The target is the EKC/KEOPS complex subunit PCC1 from Debaryomyces hansenii.

Target sequence: MTTQTITDEKLSHQVSINIPFESEKQASIACNSLSPDLILRSTELSVSCRSSDRNLICEFSGSSDRVIRVAISSVIDNLKTIIECMDEFDAKEDVIFTEA

Starting binder: SRALRFLEKAERFLPSEFEKIYNALFGGEEAEEPLEELAEERGEAYEEALEKIREVRKVKGGKSLEITPTPEDRLRVAFRFEDSSRRFILELN

Backbone model:
């Protein structure tokens, strides 16, 4: 019954998602492009990402299911944009990501 | 692309099966009914998931849910406890 209540209450809900890519390079690029910046960080949410082999691993820790679901949706939306840019590079040229 | 197809599956999973699993894991016994109904409809994998959720709920502290690809790029959902190395894995189409 301890003071860990603050720690457990704050970020006790943990969800991760591993997204498969066709190469380690693609996973690494997606990881670097997907910045867990100001939008994804707060006192009620912690988001991090890393690449391992051909997977992008996104980890979410949050205080509620709503916070985590919103965060996952936001990350998925961002990843779709990043991946569409990467698919375009693979088909055409290896130069520029979207300017958004 | 491989990643885009996987994300589209995950996106469809989030508002339906994920919510049922998530609520059963974090929401207590009364939140289990939608997952129980899904288990009766979809079969043994969800029944095993329900049993594992009941075990996890007895353990206080952090709990985690992992969504990973199978070798065939289907969604694999795993449950872990902070106090245990045991995992339960559910593979979804």
């Amino acid at each position: 019954m301890t003071t860990q209540t603050i720690t457990d209450e704050k970020l006790s809900h943990q969800v991760s998602i591993n997204i498969p890519f066709e190469s380690e390079k693609q996973a690494s690029i997606a990881c670097n492009s997907l910045s867990p910046d100001l939008i994804l960080r707060s006192t009620e949410l912690s988001v991090s990402c890393r690449s391992s082999d051909r997977n992008l691993i996104c980890e979410f820790s949050g205080s509620s299911d709503r916070v985590i679901r919103v965060a996952i949706s936001s990350v998925i939306d961002n990843l779709k944009t990043i991946i569409e840019c990467m698919d375009e590079f693979d088909a055409k040229e290896d130069v520029i990501f979207t300017e958004a | 692309s491989r990643a885009l197809r996987f994300l589209e599956k995950a996106e469809r999973f989030l508002p339906s099966e994920f919510e049922k699993i998530y609520n059963a894991l974090f929401g207590g016994e009364e939140a289990e009914e939608p997952l129980e109904e899904l288990a009766e409809e979809r079969g043994e994998a969800y029944e095993e998931a329900l049993e594992k959720i009941r075990e996890v709920r007895k353990v206080k502290g952090g709990k985690s849910l992992e969504i990973t690809p199978t070798p065939e790029d289907r969604l694999r959902v795993a449950f872990r406890f902070e106090d245990s190395s045991r995992r339960f894995i559910l593979e979804l189409n």

All structures and outcomes here are computed predictions, and none has been checked by experiment.

Q: What happens when the binder takes Ala3→Phe, Leu14→Met and Asp73→Trp together?

A: Ala3 makes a backbone hydrogen bond with target Pro20 and rests against Phe21 and Ile83. Leu14 touches target Ile72 and Ile76, while Asp73 grazes Pro20. The calculation strongly disfavors this mutant. No reliable bound arrangement emerges. Phenylalanine may crowd alanine's niche, but any of the changes could be responsible.

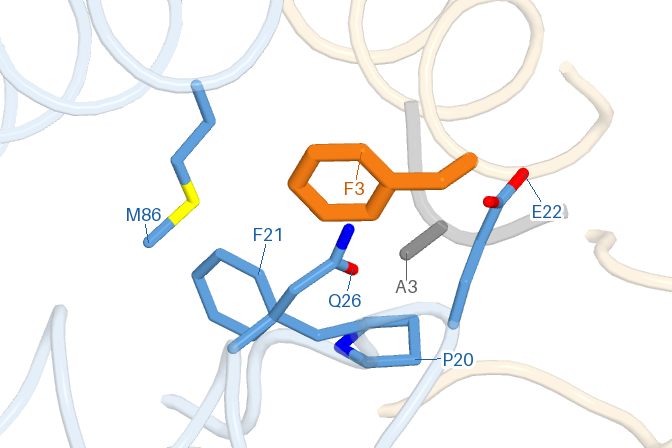
Ala3→Phe near target Pro20, Phe21 and Glu22, with the old binder overlaid on the new pose, the old side chain gray, the new one orange and target residues blue. Here and below, any dashes link polar atoms that lie close in one sampled model; the discussion ignores those that don't recur across predictions.

Q: How do Lys63→Pro, Leu65→Ile and Pro69→Met fare in the binder's first strand?

A: Lys63 skims target Ser12 and Gln14, Leu65 pairs its backbone with target Gln14 and Ser16, and Pro69 meets target Asn18 and Pro20. The mutant is predicted to bind far more weakly than its parent, the best design so far. Ile65 keeps the pairing, but Met69 loses target Asn18, and the binder's first helix sheds contacts. Proline lacks a backbone NH and may unsettle the strand at 63, though its effect is not isolated.

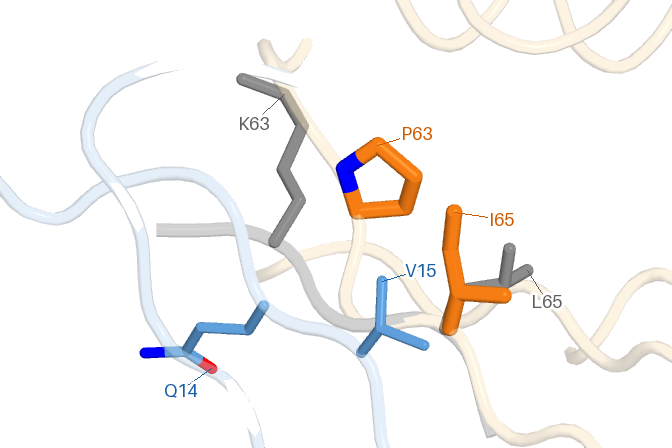
Leu65→Ile and Lys63→Pro beside target Gln14 and Val15.

Q: What about Arg2→Asn, Tyr22→Lys and Phe26→Gln?

A: Arg2 lies against target Pro20 and Glu22 and hydrogen-bonds to the Phe21 backbone. Tyr22 hydrogen-bonds to target His13 and touches Val15 and Asp65; Phe26 also leans on that histidine. The combination is heavily disfavored by the calculation, and the binder cannot be placed with confidence. Replacing both rings with flexible polar groups plausibly removes important packing.

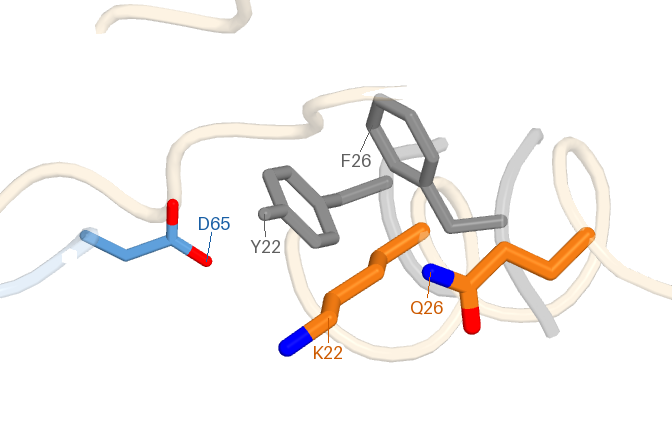
Tyr22→Lys and Phe26→Gln near target Asp65, with the old binder overlaid on the new pose.

Q: What does Tyr22→Phe do alone?

A: It removes the hydroxyl from the tyrosine that bonds to target His13. The calculation slightly favors this mutant, which becomes the parent. Phe22 still touches target His13, Val15 and Asp65, and adds Ser64 and Ile68. The ring's fit in this partly nonpolar patch seems to matter more than the hydrogen bond.

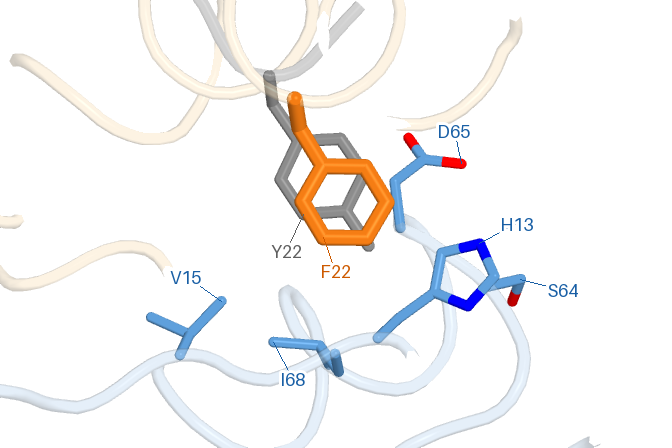
Tyr22→Phe among target His13, Val15, Ser64, Asp65 and Ile68.

Q: How does the interface respond to Glu11→Tyr?

A: Glu11 forms a salt bridge with target Lys80 while sitting near the like charge of Asp77. Predicted binding is weaker, so the parent stays. Tyr11 lies against target Ile76 and Lys80, and binder Ala3 loses its backbone bond to target Pro20. The salt bridge may be worth more than the relief from repulsion.

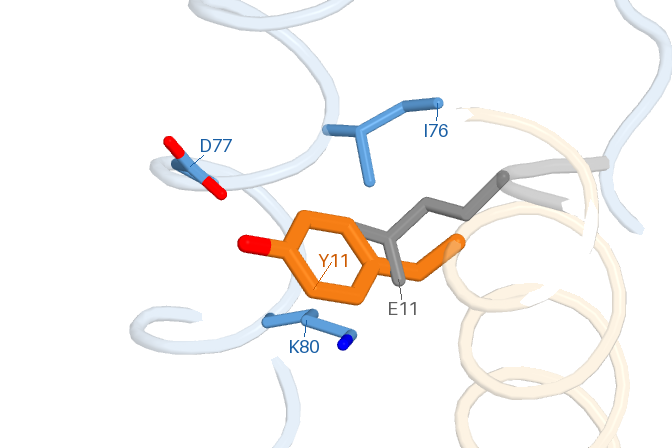
Glu11→Tyr beside target Ile76, Asp77 and Lys80.

Q: What comes of Gly27→Arg, Lys63→Gly and Leu65→Ile?

A: Gly27 has no lasting contact, Lys63 brushes target Ser12 and Gln14, and Leu65 pairs with the target strand and touches its Val15. The prediction hardly moves, and the changes are dropped. Gly63 gains backbone bonds to target Ser12 and Gln14, and Ile65 keeps leucine's contacts. Arg27 forms a salt bridge with target Asp65 but approaches positive Arg69. That repulsion and lost helix packing may cancel the gains.

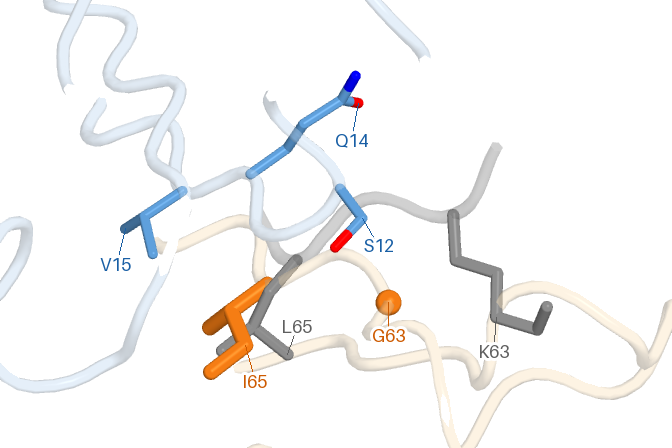
Leu65→Ile and Lys63→Gly along target Ser12, Gln14 and Val15.

Q: What is the effect of Arg2→Met?

A: In the parent, Arg2 rests on target Pro20 and Glu22. The calculation has no real preference, so arginine remains. Met2 touches both residues and target Phe21, suggesting that a long side chain serves here with or without a charge.

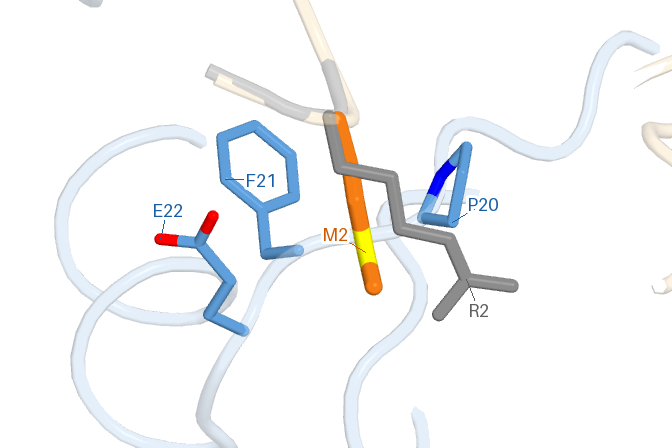
Arg2→Met beside target Pro20, Phe21 and Glu22.

Q: How does a mutant with Ala10→Val, Lys20→Ala and Ser64→Thr compare?

A: Ala10 only just reaches target Ile17 and Ile76, Lys20 makes no steady contact, and Ser64 touches target Gln14. This mutant is predicted to bind more tightly and becomes the parent. Val10 settles against target Ile76, Thr64 hydrogen-bonds to target Gln14 and reaches Val15, and Ala20 stays off the interface. Valine may fill a hydrophobic gap, and threonine generally suits strands, but their separate contributions are unknown.

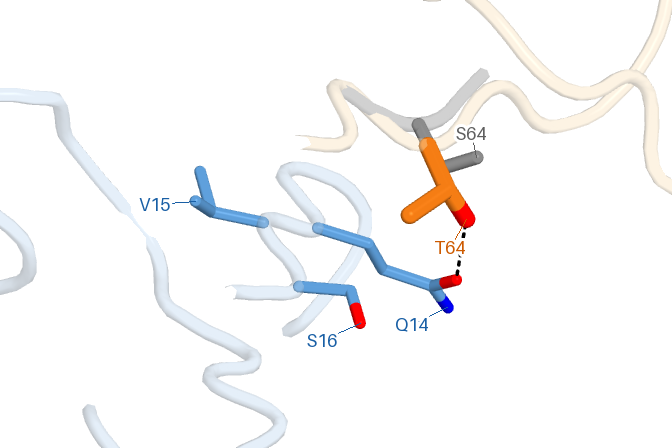
Ser64→Thr alongside target Gln14, Val15 and Ser16.

Q: And Asn23→Asp with Leu65→Ile?

A: Asn23 lightly touches target Asp65, and Leu65 makes backbone bonds to target Gln14 and Ser16. Computed binding is about the same, and the parent stands. Ile65 preserves the pairing, while Asp23 puts a like charge near target Asp65, apparently at little cost.

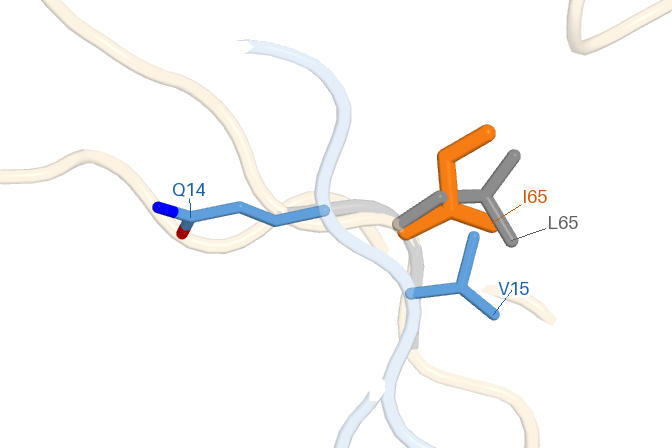
Leu65→Ile next to target Gln14 and Val15.

Q: What follows from Gly62→Glu, Lys63→Arg and Thr68→Ser?

A: Gly62 sits in a loop without stable target contact, Lys63 grazes target Gln14, and Thr68 rests on target Asn18. The calculation rates the mutant level with the parent, which is kept. Glu62 gains a hydrogen bond to target Gln14, and the two conservative changes retain their contacts. The added bond brings no evident benefit in this combination.

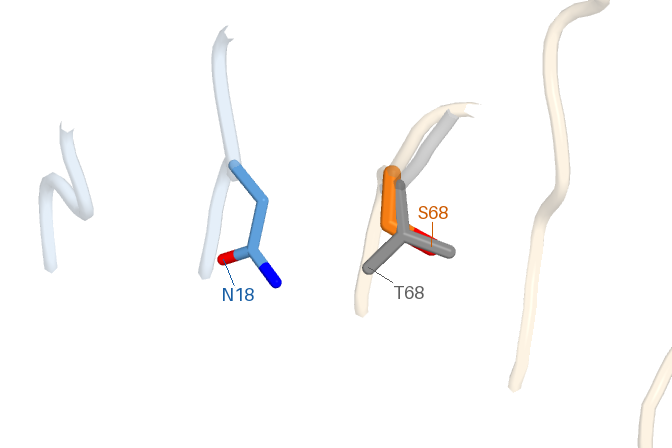
Thr68→Ser beside target Asn18.

Q: What if Ala3→Leu accompanies Lys63→Arg and Thr68→Ser?

A: Ala3 bonds to the target's Pro20 backbone and touches Phe21 and Ile83; Lys63 and Thr68 lie by target Gln14 and Asn18. Predicted binding is essentially unchanged, and nothing is carried forward. Leu3 adds target Ile19 but loses the backbone bond, binder Arg2 lets go of the target loop, and Ser68 barely reaches target Asn18. New packing, including some from binder Leu14 and Phe18, may compensate.

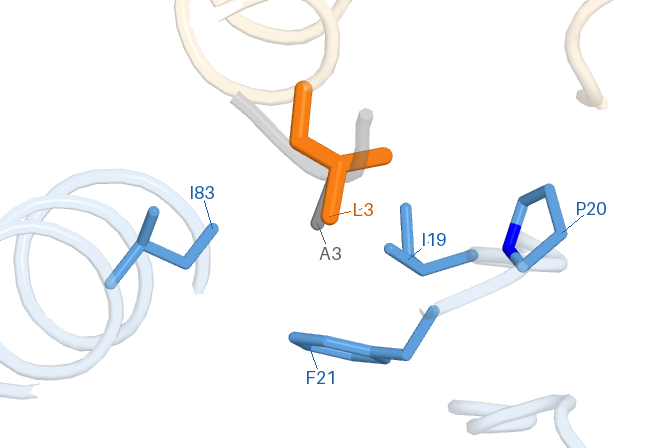
Ala3→Leu among target Ile19, Pro20, Phe21 and Ile83.

Q: Where do Thr64→Leu and Glu66→Tyr leave the design?

A: Thr64 hydrogen-bonds to target Gln14 and touches Val15, while Glu66 skims target Ser16. The mutant is neither favored nor disfavored by the calculation, so the parent continues. Leu64 keeps only target Val15, and Tyr66 lies against target Ser16. Added packing may offset the lost bond.

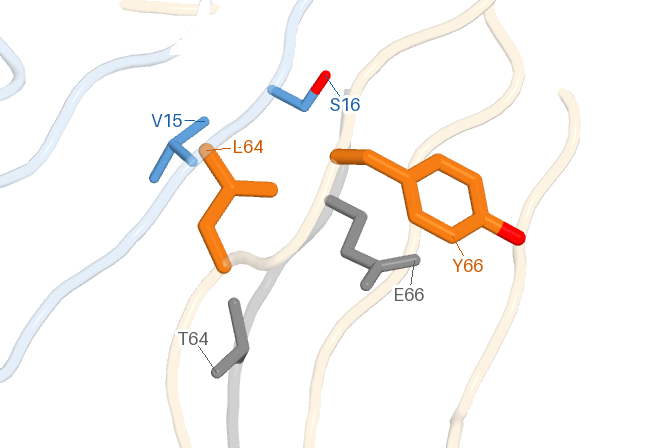
Thr64→Leu and Glu66→Tyr near target Val15 and Ser16, with the old binder overlaid on the new pose.

Q: What does Leu7→Tyr do in the first helix?

A: Leu7 nestles among target Ile19, Ile76 and Leu79. The calculation strongly disfavors the change, and leucine stays. No dependable pose is found. This hydrophobic pocket probably cannot accommodate a larger, rigid ring with a polar tip.

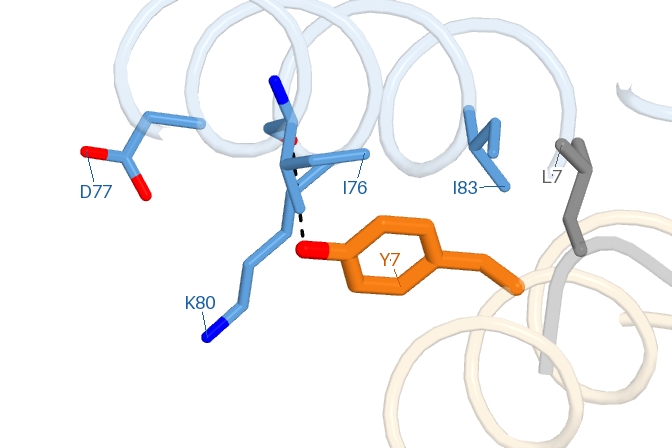
Leu7→Tyr near target Ile76, Asp77, Lys80 and Ile83, with the old binder overlaid on the new pose.

Q: How do Leu4→Glu, Leu14→Phe and Thr68→Gln turn out?

A: The old residues touch target Lys80, Ile72 and Asn18, respectively. The mutant is predicted to bind more weakly and is set aside. Glu4 trades its packing for a place near negative target Asp87, Phe14 touches target Arg69 and Ile72, and Gln68 stays on target Asn18. Binder Leu7, Val10 and Phe18 lose contacts. Repulsion at 4 or bulk at 14 could be shifting the helices.

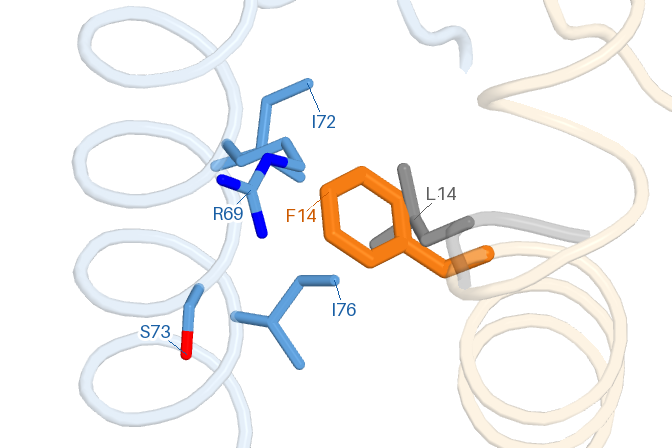
Leu14→Phe beside target Arg69, Ile72, Ser73 and Ile76.

Q: What about pairing Gly62→Glu with Leu65→Met?

A: Gly62 has no regular partner, and Leu65 bonds through its backbone to target Gln14 and Ser16. The calculation favors this mutant, making it the parent. Glu62 hydrogen-bonds to target Gln14, Met65 keeps the pairing, and binder Phe18 gains target Asp65. Glu62 appeared earlier in a neutral combination, which hints at a role for flexible methionine or for the pair, but the contacts do not explain the difference.

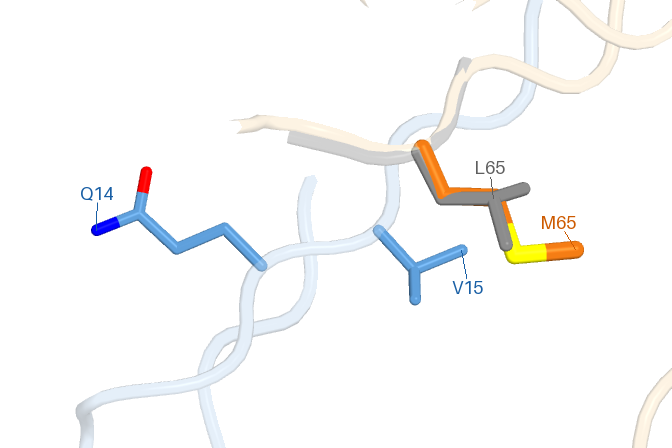
Leu65→Met next to target Gln14 and Val15.

Q: What happens with Thr64→Ser, Met65→Ile and Thr68→Ser?

A: Thr64 bonds to target Gln14 and touches Val15, Met65 pairs with the target strand, and Thr68 meets target Asn18. Binding is predicted to be weaker, so the parent is retained. Ser64 loses the hydrogen bond and target Val15, Ile65 stays paired and touches that valine, and Ser68 keeps its contact. Undoing Thr64 or Met65 is the likelier cause, since Ser68 appeared in neutral mutants.

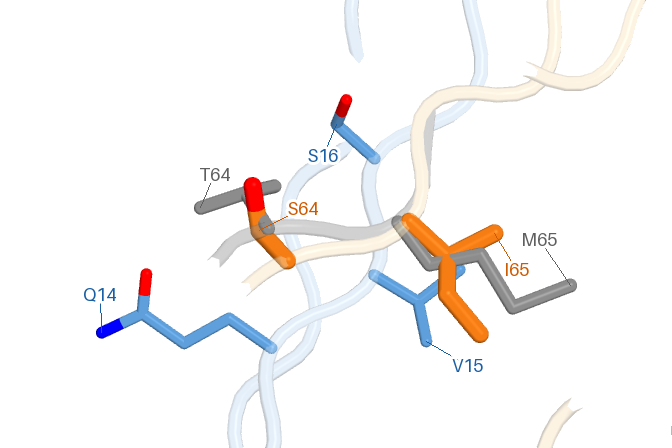
Met65→Ile and Thr64→Ser along target Gln14, Val15 and Ser16.

The best design overall carries Ala10→Val, Lys20→Ala, Tyr22→Phe, Gly62→Glu, Ser64→Thr and Leu65→Met. Its interface is modelled with confidence, and it is predicted to bind far more tightly than the starting binder.

Final binder: SRALRFLEKVERFLPSEFEAIFNALFGGEEAEEPLEELAEERGEAYEEALEKIREVRKVKGEKTMEITPTPEDRLRVAFRFEDSSRRFILELN

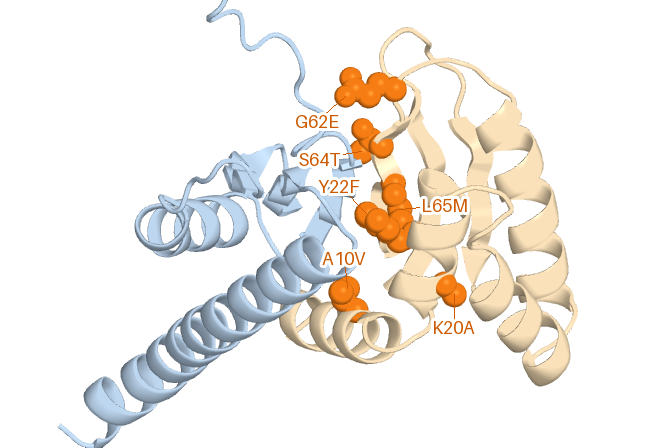
The whole final complex, with the target pale blue, the binder pale orange and side chains that differ from the start as orange spheres.

The predictions favor a binder that pairs a strand with the target's strand and covers the neighboring hydrophobic surface with helices. Binder positions 65 and 67 supply backbone bonds to target Gln14, Ser16 and Asn18. The preferred combination has methionine at 65, with Thr64 and Glu62 hydrogen-bonding to target Gln14, although none was tested alone.

On the binder's first helix, the favored design has small Ala3 by target Pro20, aliphatic Leu7, Val10 and Leu14 over target Ile72, Ile76 and Leu79, and acidic Glu11 facing target Lys80. On the second, Phe18, Phe22 and Phe26 cover the area around target His13 and Val15, with phenylalanine slightly preferred to tyrosine at 22. Binder position 2 tolerates losing its charge.

The calculation argues most directly against tyrosine at binder positions 7 and 11. With less certainty, because the changes came in groups, it also disfavors phenylalanine at 3 or 14, an acid at 4, proline at 63, and polar replacements for the rings at 22 and 26.